Biochemist: What surface does this 76-residue minibinder cover on its target, the Activator of Hsp90 ATPase homologue 1/2-like C-terminal domain-containing protein?

The target sequence: MNDTTYTDAELAELDRIARQIDIDAPAERVWELIVRPGWYVNDGAVEADPDLRYEGDVAVVHHPTLGEFRFRTVELDKPRYAAFRWIGTPFRDESTPSTLVEFWIDERDGGGVTLRVVESGFSGLADDPAAWLKEREGNDKGWLAELEAAKVFVEKSAPAPTTRP

The starting binder: MISLYLLRLIAFFLRALRRRMKKGDLTEEIFKEELEEFKKDFREESGATEKGEETLEQVEEKAREKFEEYLRRKAQ

Predicted starting complex, target first:
């Protein structure tokens, strides 16, 4: 038991990350990225042509340096919501339990969207709160970087879908 | 599960080694220095947890395998 004591309410609050970024692109363009399982597994820039395949209902993303990551799609509500679970990494064959990763795409007045990510369930990753809080901290830093990568990727792609017939 | 930030540290380390191997300027001394610096950075970020140490063992094994392969190619 670590010497830092949290109440149950504090731990429940910490069992969650919420981050967002504004992207100057139509919701459908952002959706095309966000619906891809594991788009956020990269080296700081979104991969335009990912090595993605399926083994049943599990998406397998091959990272050229790190190896294979496995995801399960939980829910899709195009173009505004997508949810996934990390279920495997190259460094653990089975990641059970896993966190839930949820994305929302909210259209902004005047154009563009706000992309939000919520990741939750870190408390299920380890019995010791000190351990899963460290994973939370690392993912919080990671989401800041990955949301910026998503913005760069989507905005540098031509805004072709902004005038749909 | 391993954090997104720790994944980036691993990828950066392995890519840096691959670049040196392609240039042909990776020595044993440089390999050891890069590996130890990576492990230090990883532990500071991970908090030296049991899962983190298991991951480090796997990454080190992968890096050493690639380095040994590189040395064999240079010896031919």

Structural biologist: It covers a hydrophobic patch formed by the target's Leu66, Phe69, Trp86, Phe91 and Trp143, next to a helical stretch bearing Gly138 and Gly142. Charged target residues, including Asp43, Arg92 and Lys141, also line the site. The binder meets it mainly through its N-terminus and its first and third helices. Every structure and binding outcome here is computed, and none is measured.

Biochemist: Binder Leu4, in the first helix, touches the target's Trp86, Gly142 and Trp143, and its backbone hydrogen-bonds to Asn139. Is the L4I mutant predicted to bind worse than the starting design?

Structural biologist: No, it is about equivalent. Isoleucine keeps the same contacts, so moving the branch on a hydrophobic side chain of this size seems to matter little here. The starting design remains the current lead.

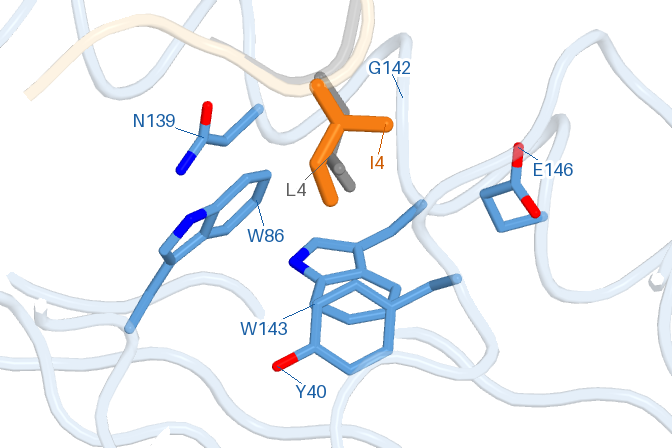
L4I is shown with the old side chain in gray, the new one in orange, and target residues including Trp86, Asn139 and Trp143 in blue. Here and below, any dashes link polar atoms that lie close in one sampled model; some don't hold up in repeat predictions, and the text doesn't count them.

Biochemist: Binder Ser3, in the N-terminal loop, lies against the target's Gly138 and Asn139. Binder Glu45, in the second helix, makes a salt bridge to target Lys141 and a backbone hydrogen bond to Lys134. Should S3N with E45D count as a predicted gain of binding?

Structural biologist: No, the pair is neutral and is not kept. Asn3 touches the target's Glu135 and Gly138, while Asp45 retains the salt bridge without the backbone bond. Both edits preserve polarity and charge, which may be why they are tolerated together.

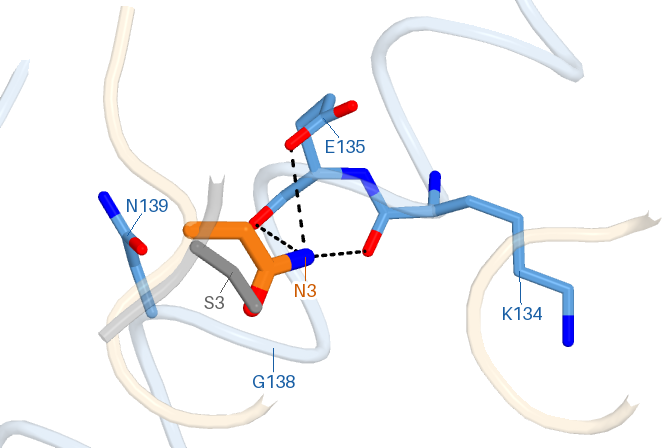
S3N is shown near target Glu135, Gly138 and Asn139.

Biochemist: Binder Lys51, in the third helix, hydrogen-bonds to the backbone of target Leu125 and sits close to Arg92. True or false: K51M would favor binding in the model.

Structural biologist: True, and this mutant becomes the current lead. Methionine rests against the target's Arg92, Leu125 and Glu135. Binder Ile2 and Thr55 now engage that arginine too, and the binder's Ser3 backbone bonds to target Glu135. The likely benefit is removing repulsion between positive charges while keeping a long, flexible side chain for packing.

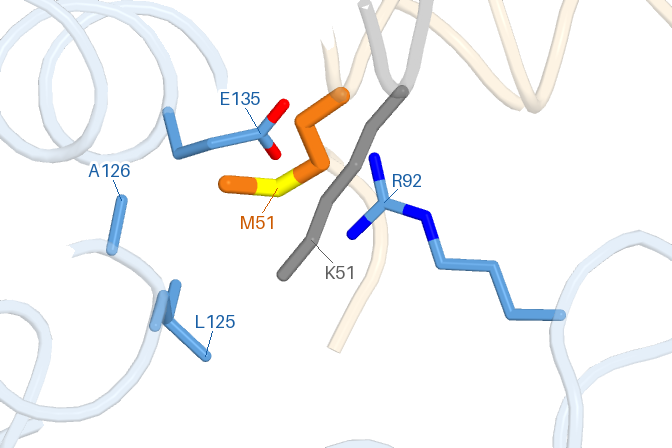
K51M is shown among target Arg92, Leu125 and Glu135.

Biochemist: In this lead, binder Met1 touches target Trp86, and its backbone bonds to Arg92. Tell me if M1P compromises predicted binding.

Structural biologist: It doesn't; it strengthens it, so M1P joins K51M in the current lead. Proline keeps those interactions and adds the target's Ser98, Thr99 and Leu125. Its compact, rigid ring probably seats the tip of the chain more snugly, at a position where there is no helix to disrupt.

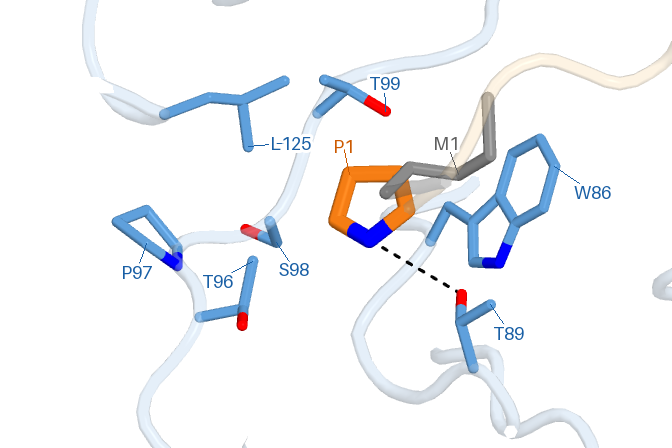
M1P is shown with target Trp86, Ser98, Thr99 and Leu125.

Biochemist: Binder Leu7, in the first helix, contacts the target's Leu66, Phe69 and Trp86. Judge the L7I mutant: does computed binding drop?

Structural biologist: Yes, it drops sharply, and leucine stays. Isoleucine still meets target Phe69 and Trp86 but leaves Leu66, and binder Lys62 changes its hydrogen-bond partner. Isoleucine branches closer to the backbone and is less favorable in helices, so shape may matter here beyond hydrophobicity.

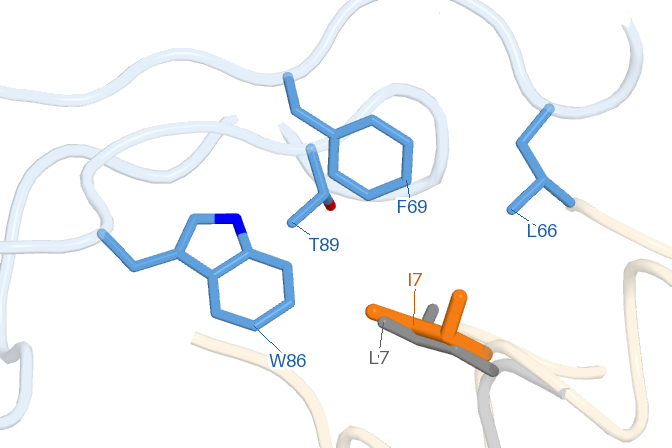
L7I is shown beside target Leu66, Phe69 and Trp86.

Biochemist: Binder Thr55, in the third helix, hydrogen-bonds to target Arg92 and the backbone of Phe91. Is T55Y expected to bind worse than the current lead?

Structural biologist: Yes, far worse, so it is discarded. Tyrosine leans on target Phe91 but makes neither bond. The binder's N-terminus also suffers: Pro1 loses its bond to target Arg92, and Ile2 loses contact with target Thr89 and Arg92. A small polar residue seems to fit against this target loop in a way a bulky ring cannot.

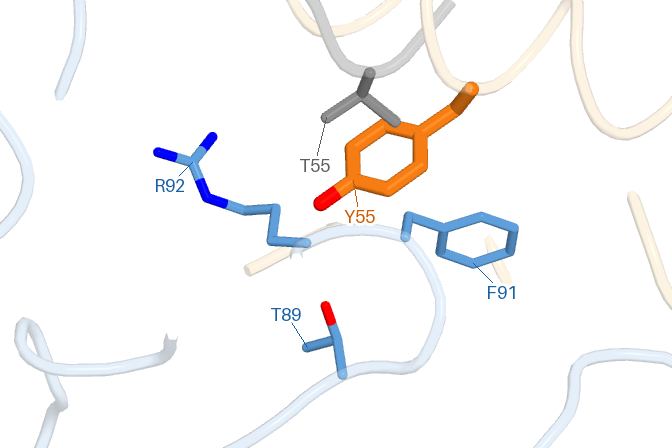
T55Y is shown with target Thr89, Phe91 and Arg92.

Biochemist: Binder Arg15, farther along the first helix, forms a salt bridge with target Asp43 and lies against Thr65. Should R15H be considered a gain-of-binding mutant?

Structural biologist: No, it is predicted to lose binding, and arginine stays. Histidine has no bridge to target Asp43 and only grazes Thr65. The short, rigid side chain probably lacks the reach to engage either partner well.

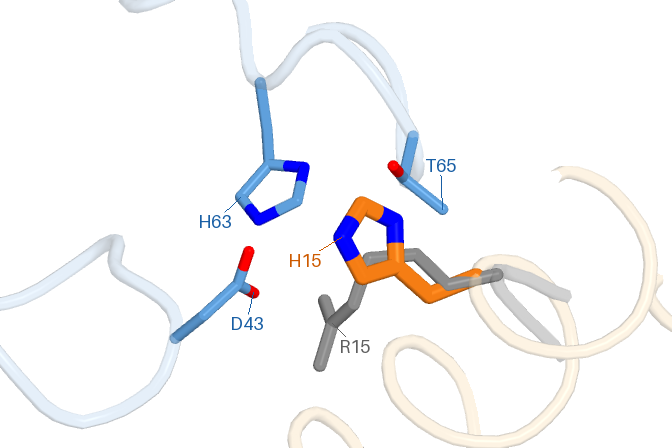
R15H is shown near target Asp43, His63 and Thr65.

Biochemist: Binder Tyr5, in the first helix, just brushes the target's Gly138 and Gly142 in the current lead. True or false: Y5N would favor binding.

Structural biologist: False; predicted binding is essentially unaffected, and the edit is not carried forward. Asparagine makes similarly faint contact with those glycines and target Lys141. The aromatic ring apparently contributes little.

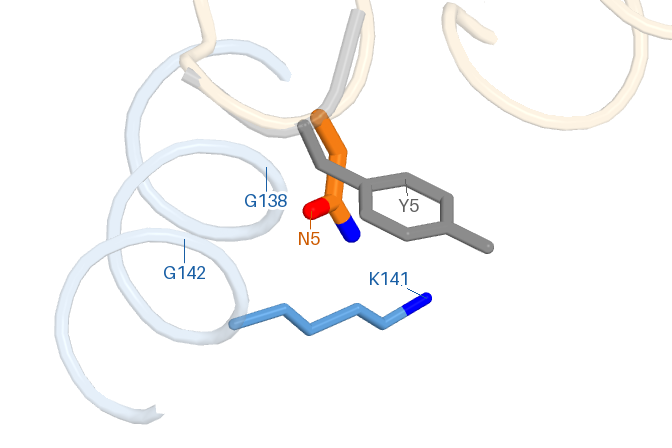
Y5N is shown alongside target Gly138, Lys141 and Gly142.

Biochemist: Binder Glu44, in the second helix, makes only glancing contact with target Lys134. Tell me if E44F compromises binding.

Structural biologist: No, modelled binding is intact, though no better, so the lead is unchanged. Phenylalanine finds no consistent partner on the target. Extra hydrophobic surface presumably offers nothing when it has nothing to lie against.

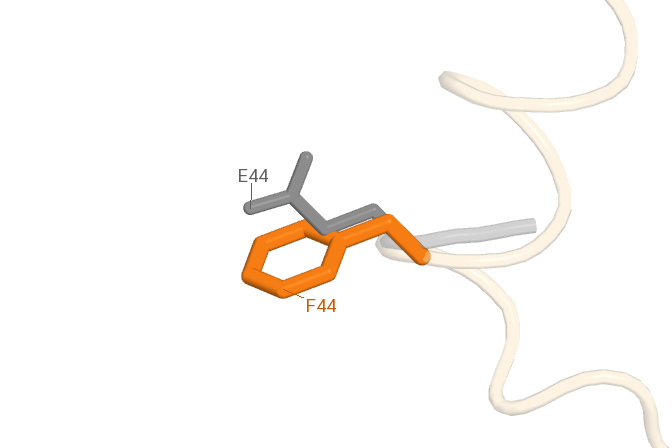
E44F is shown with no target residue close enough to be drawn.

Biochemist: Binder Gln58, in the third helix, rests on target Phe91. Judge Q58W: does predicted binding drop?

Structural biologist: Yes, it drops, and glutamine stays. Tryptophan touches the target's Pro90 and Phe91 and bonds to the Pro90 backbone, while binder Glu54 gains a salt bridge to target Arg92. However, binder Pro1 loses its hold on target Arg92 and Thr99, and binder Ile2 shifts partners. The disturbance at the N-terminus may outweigh the local gains.

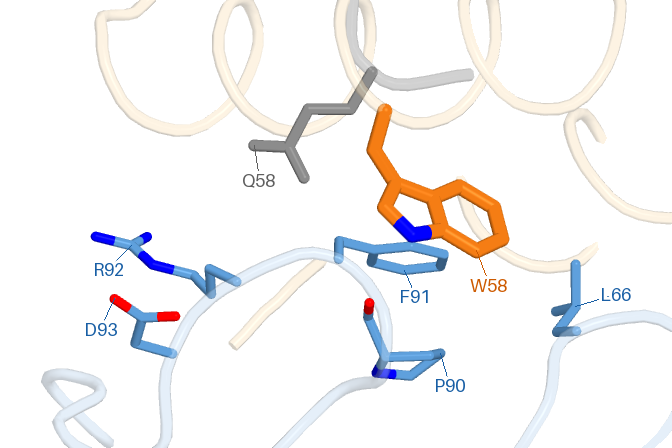
Q58W is shown beside target Pro90, Phe91 and Arg92.

Biochemist: Binder Met51 sits against the target's Arg92, Leu125 and Glu135. Is M51W worse at binding than the current lead?

Structural biologist: Yes, it is predicted to be much worse, so methionine remains. Tryptophan keeps target Arg92 and Glu135 but loses Leu125, and binder Thr55 no longer bonds to the arginine. Being uncharged is evidently not enough, and the space seems to suit a slender, adaptable chain.

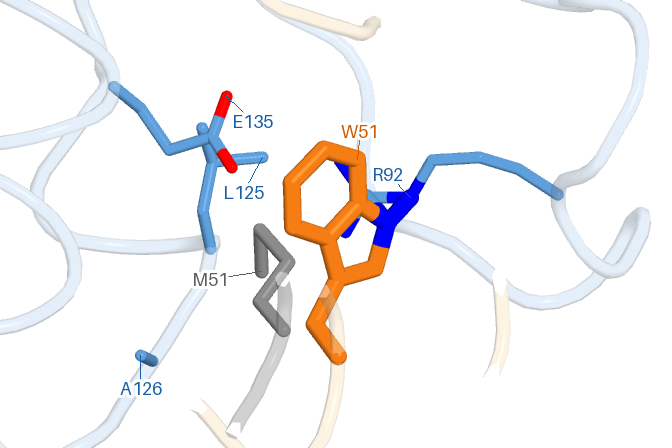
M51W is shown among target Arg92, Leu125 and Glu135.

Biochemist: Binder Leu4 still contacts the target's Trp86, Gly142 and Trp143, while binder Tyr5 skims target Gly138 and Gly142. Should L4F with Y5E be considered a gain-of-binding mutant?

Structural biologist: Yes, it gains predicted binding, and both edits enter the current lead. Phe4 keeps leucine's contacts, including the backbone bond to target Asn139, and adds packing against Tyr40 and Asn139. Glu5 lies against target Gly138 and Lys141. There are losses too: binder Leu7 leaves target Trp86, binder Arg8 loses a salt bridge to target Glu146, and binder Lys62 loses its bond to target Thr65.

Phenylalanine may fill the aromatic pocket more completely, and glutamate may suit the nearby lysine. Since the edits arrive together, neither can take the credit alone.

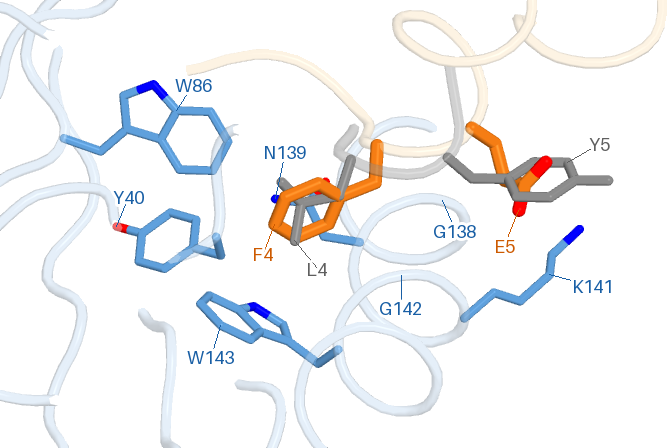
L4F and Y5E are shown with target Tyr40, Trp86, Gly138, Lys141 and Trp143.

Biochemist: Binder Leu7 now touches target Leu66 and Phe69, and binder Lys62, in the third helix, touches target Phe91. True or false: L7I with K62R would favor binding.

Structural biologist: False; the pair is predicted to disfavor it and is dropped. Ile7 contacts the target's Leu66, Phe69 and Trp86. Arg62 keeps target Phe91 and bonds to the backbones of Thr65 and Leu66, but binder Thr55 loses its bond to the Phe91 backbone. That loss might contribute, though this mutant cannot separate the effects of its edits.

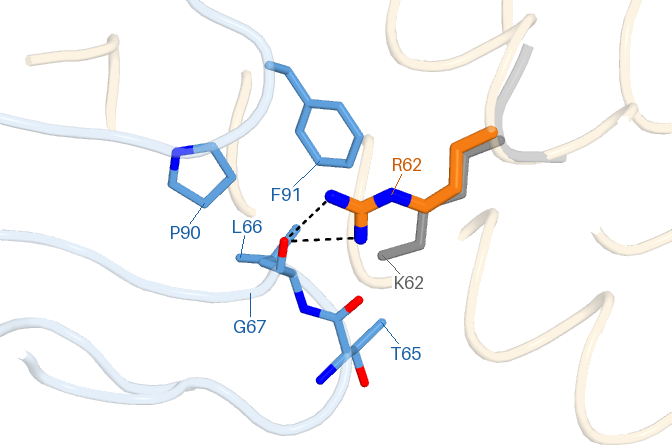
K62R is shown near target Thr65, Leu66 and Phe91.

Biochemist: Binder Arg15 still pairs with target Asp43 and touches Thr65. Tell me if R15Q compromises binding.

Structural biologist: No, computed binding is about the same, and the lead keeps arginine. Glutamine gives up the salt bridge but both touches and hydrogen-bonds to target Thr65. Taken with the histidine result, this suggests the bridge is dispensable if a flexible polar side chain engages that threonine well.

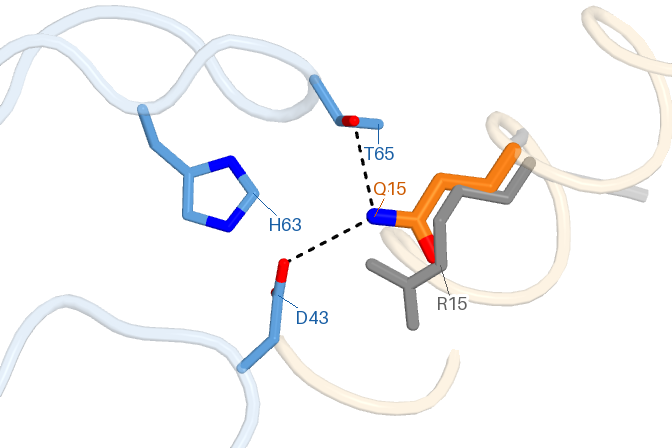
R15Q is shown near target Asp43, His63 and Thr65.

Biochemist: Take L7I alone in the current lead, where binder Leu7 meets target Leu66 and Phe69. Does predicted binding drop?

Structural biologist: Yes, it drops, so leucine is retained. Isoleucine touches the same residues, and binder Arg8 regains its salt bridge to target Glu146, so the contacts don't explain the decline. The edit is unfavorable even without K62R, consistent with a cost of branching near the helix backbone.

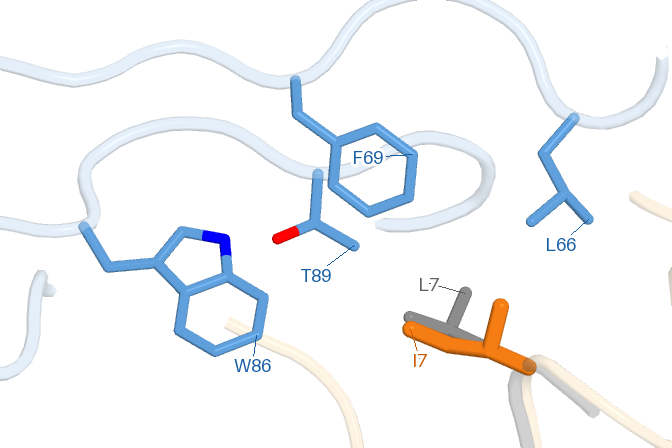
L7I is shown with target Leu66, Phe69, Trp86 and Thr89.

Biochemist: L7H replaces that same leucine against target Leu66 and Phe69. Is this mutant expected to bind worse than the current lead?

Structural biologist: Yes, it is worse and is not kept. Histidine reaches the same partners, but its polar ring is probably a poorer match for their nonpolar side chains.

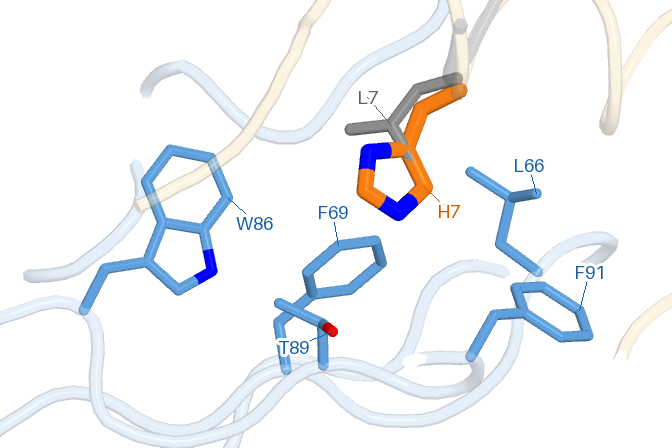
L7H is shown beside target Leu66, Phe69, Trp86 and Phe91.

Biochemist: Which design comes out best overall?

Structural biologist: The one carrying M1P, L4F, Y5E and K51M. It is predicted to bind far better than the starting design, with a confidently modelled interface.

Its sequence: PISFELLRLIAFFLRALRRRMKKGDLTEEIFKEELEEFKKDFREESGATEMGEETLEQVEEKAREKFEEYLRRKAQ

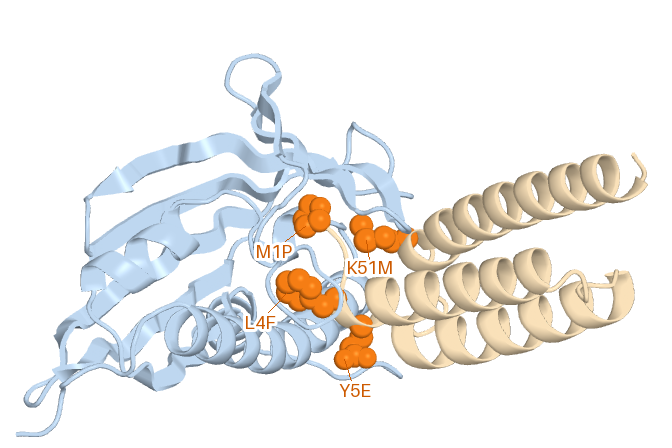
The whole final complex is shown with the target in pale blue, the binder in pale orange, and the side chains changed by M1P, L4F, Y5E and K51M as orange spheres.

Biochemist: So what does this target want from a binder?

Structural biologist: The predictions favor a closely fitted N-terminus, with a compact proline at binder position 1 against target Trp86 and Leu125. They favor, as a pair, phenylalanine at position 4 among the target's Tyr40, Trp86 and Trp143 and glutamate at position 5 beside target Lys141. Along the first helix, they prefer leucine at 7 against target Leu66 and Phe69, and a long polar residue, arginine or glutamine, at 15 near target Thr65.

In the binder's third helix, they favor a flexible, uncharged methionine at 51 beside target Arg92, a small hydrogen-bonding threonine at 55, and glutamine at 58 against target Phe91. Binder position 44 appears to offer little. The predictions argue against lysine at 51, isoleucine or histidine at 7, and histidine at 15. They also disfavor large aromatics at 51, 55 and 58, each of which costs a hydrogen bond to the target's Arg92.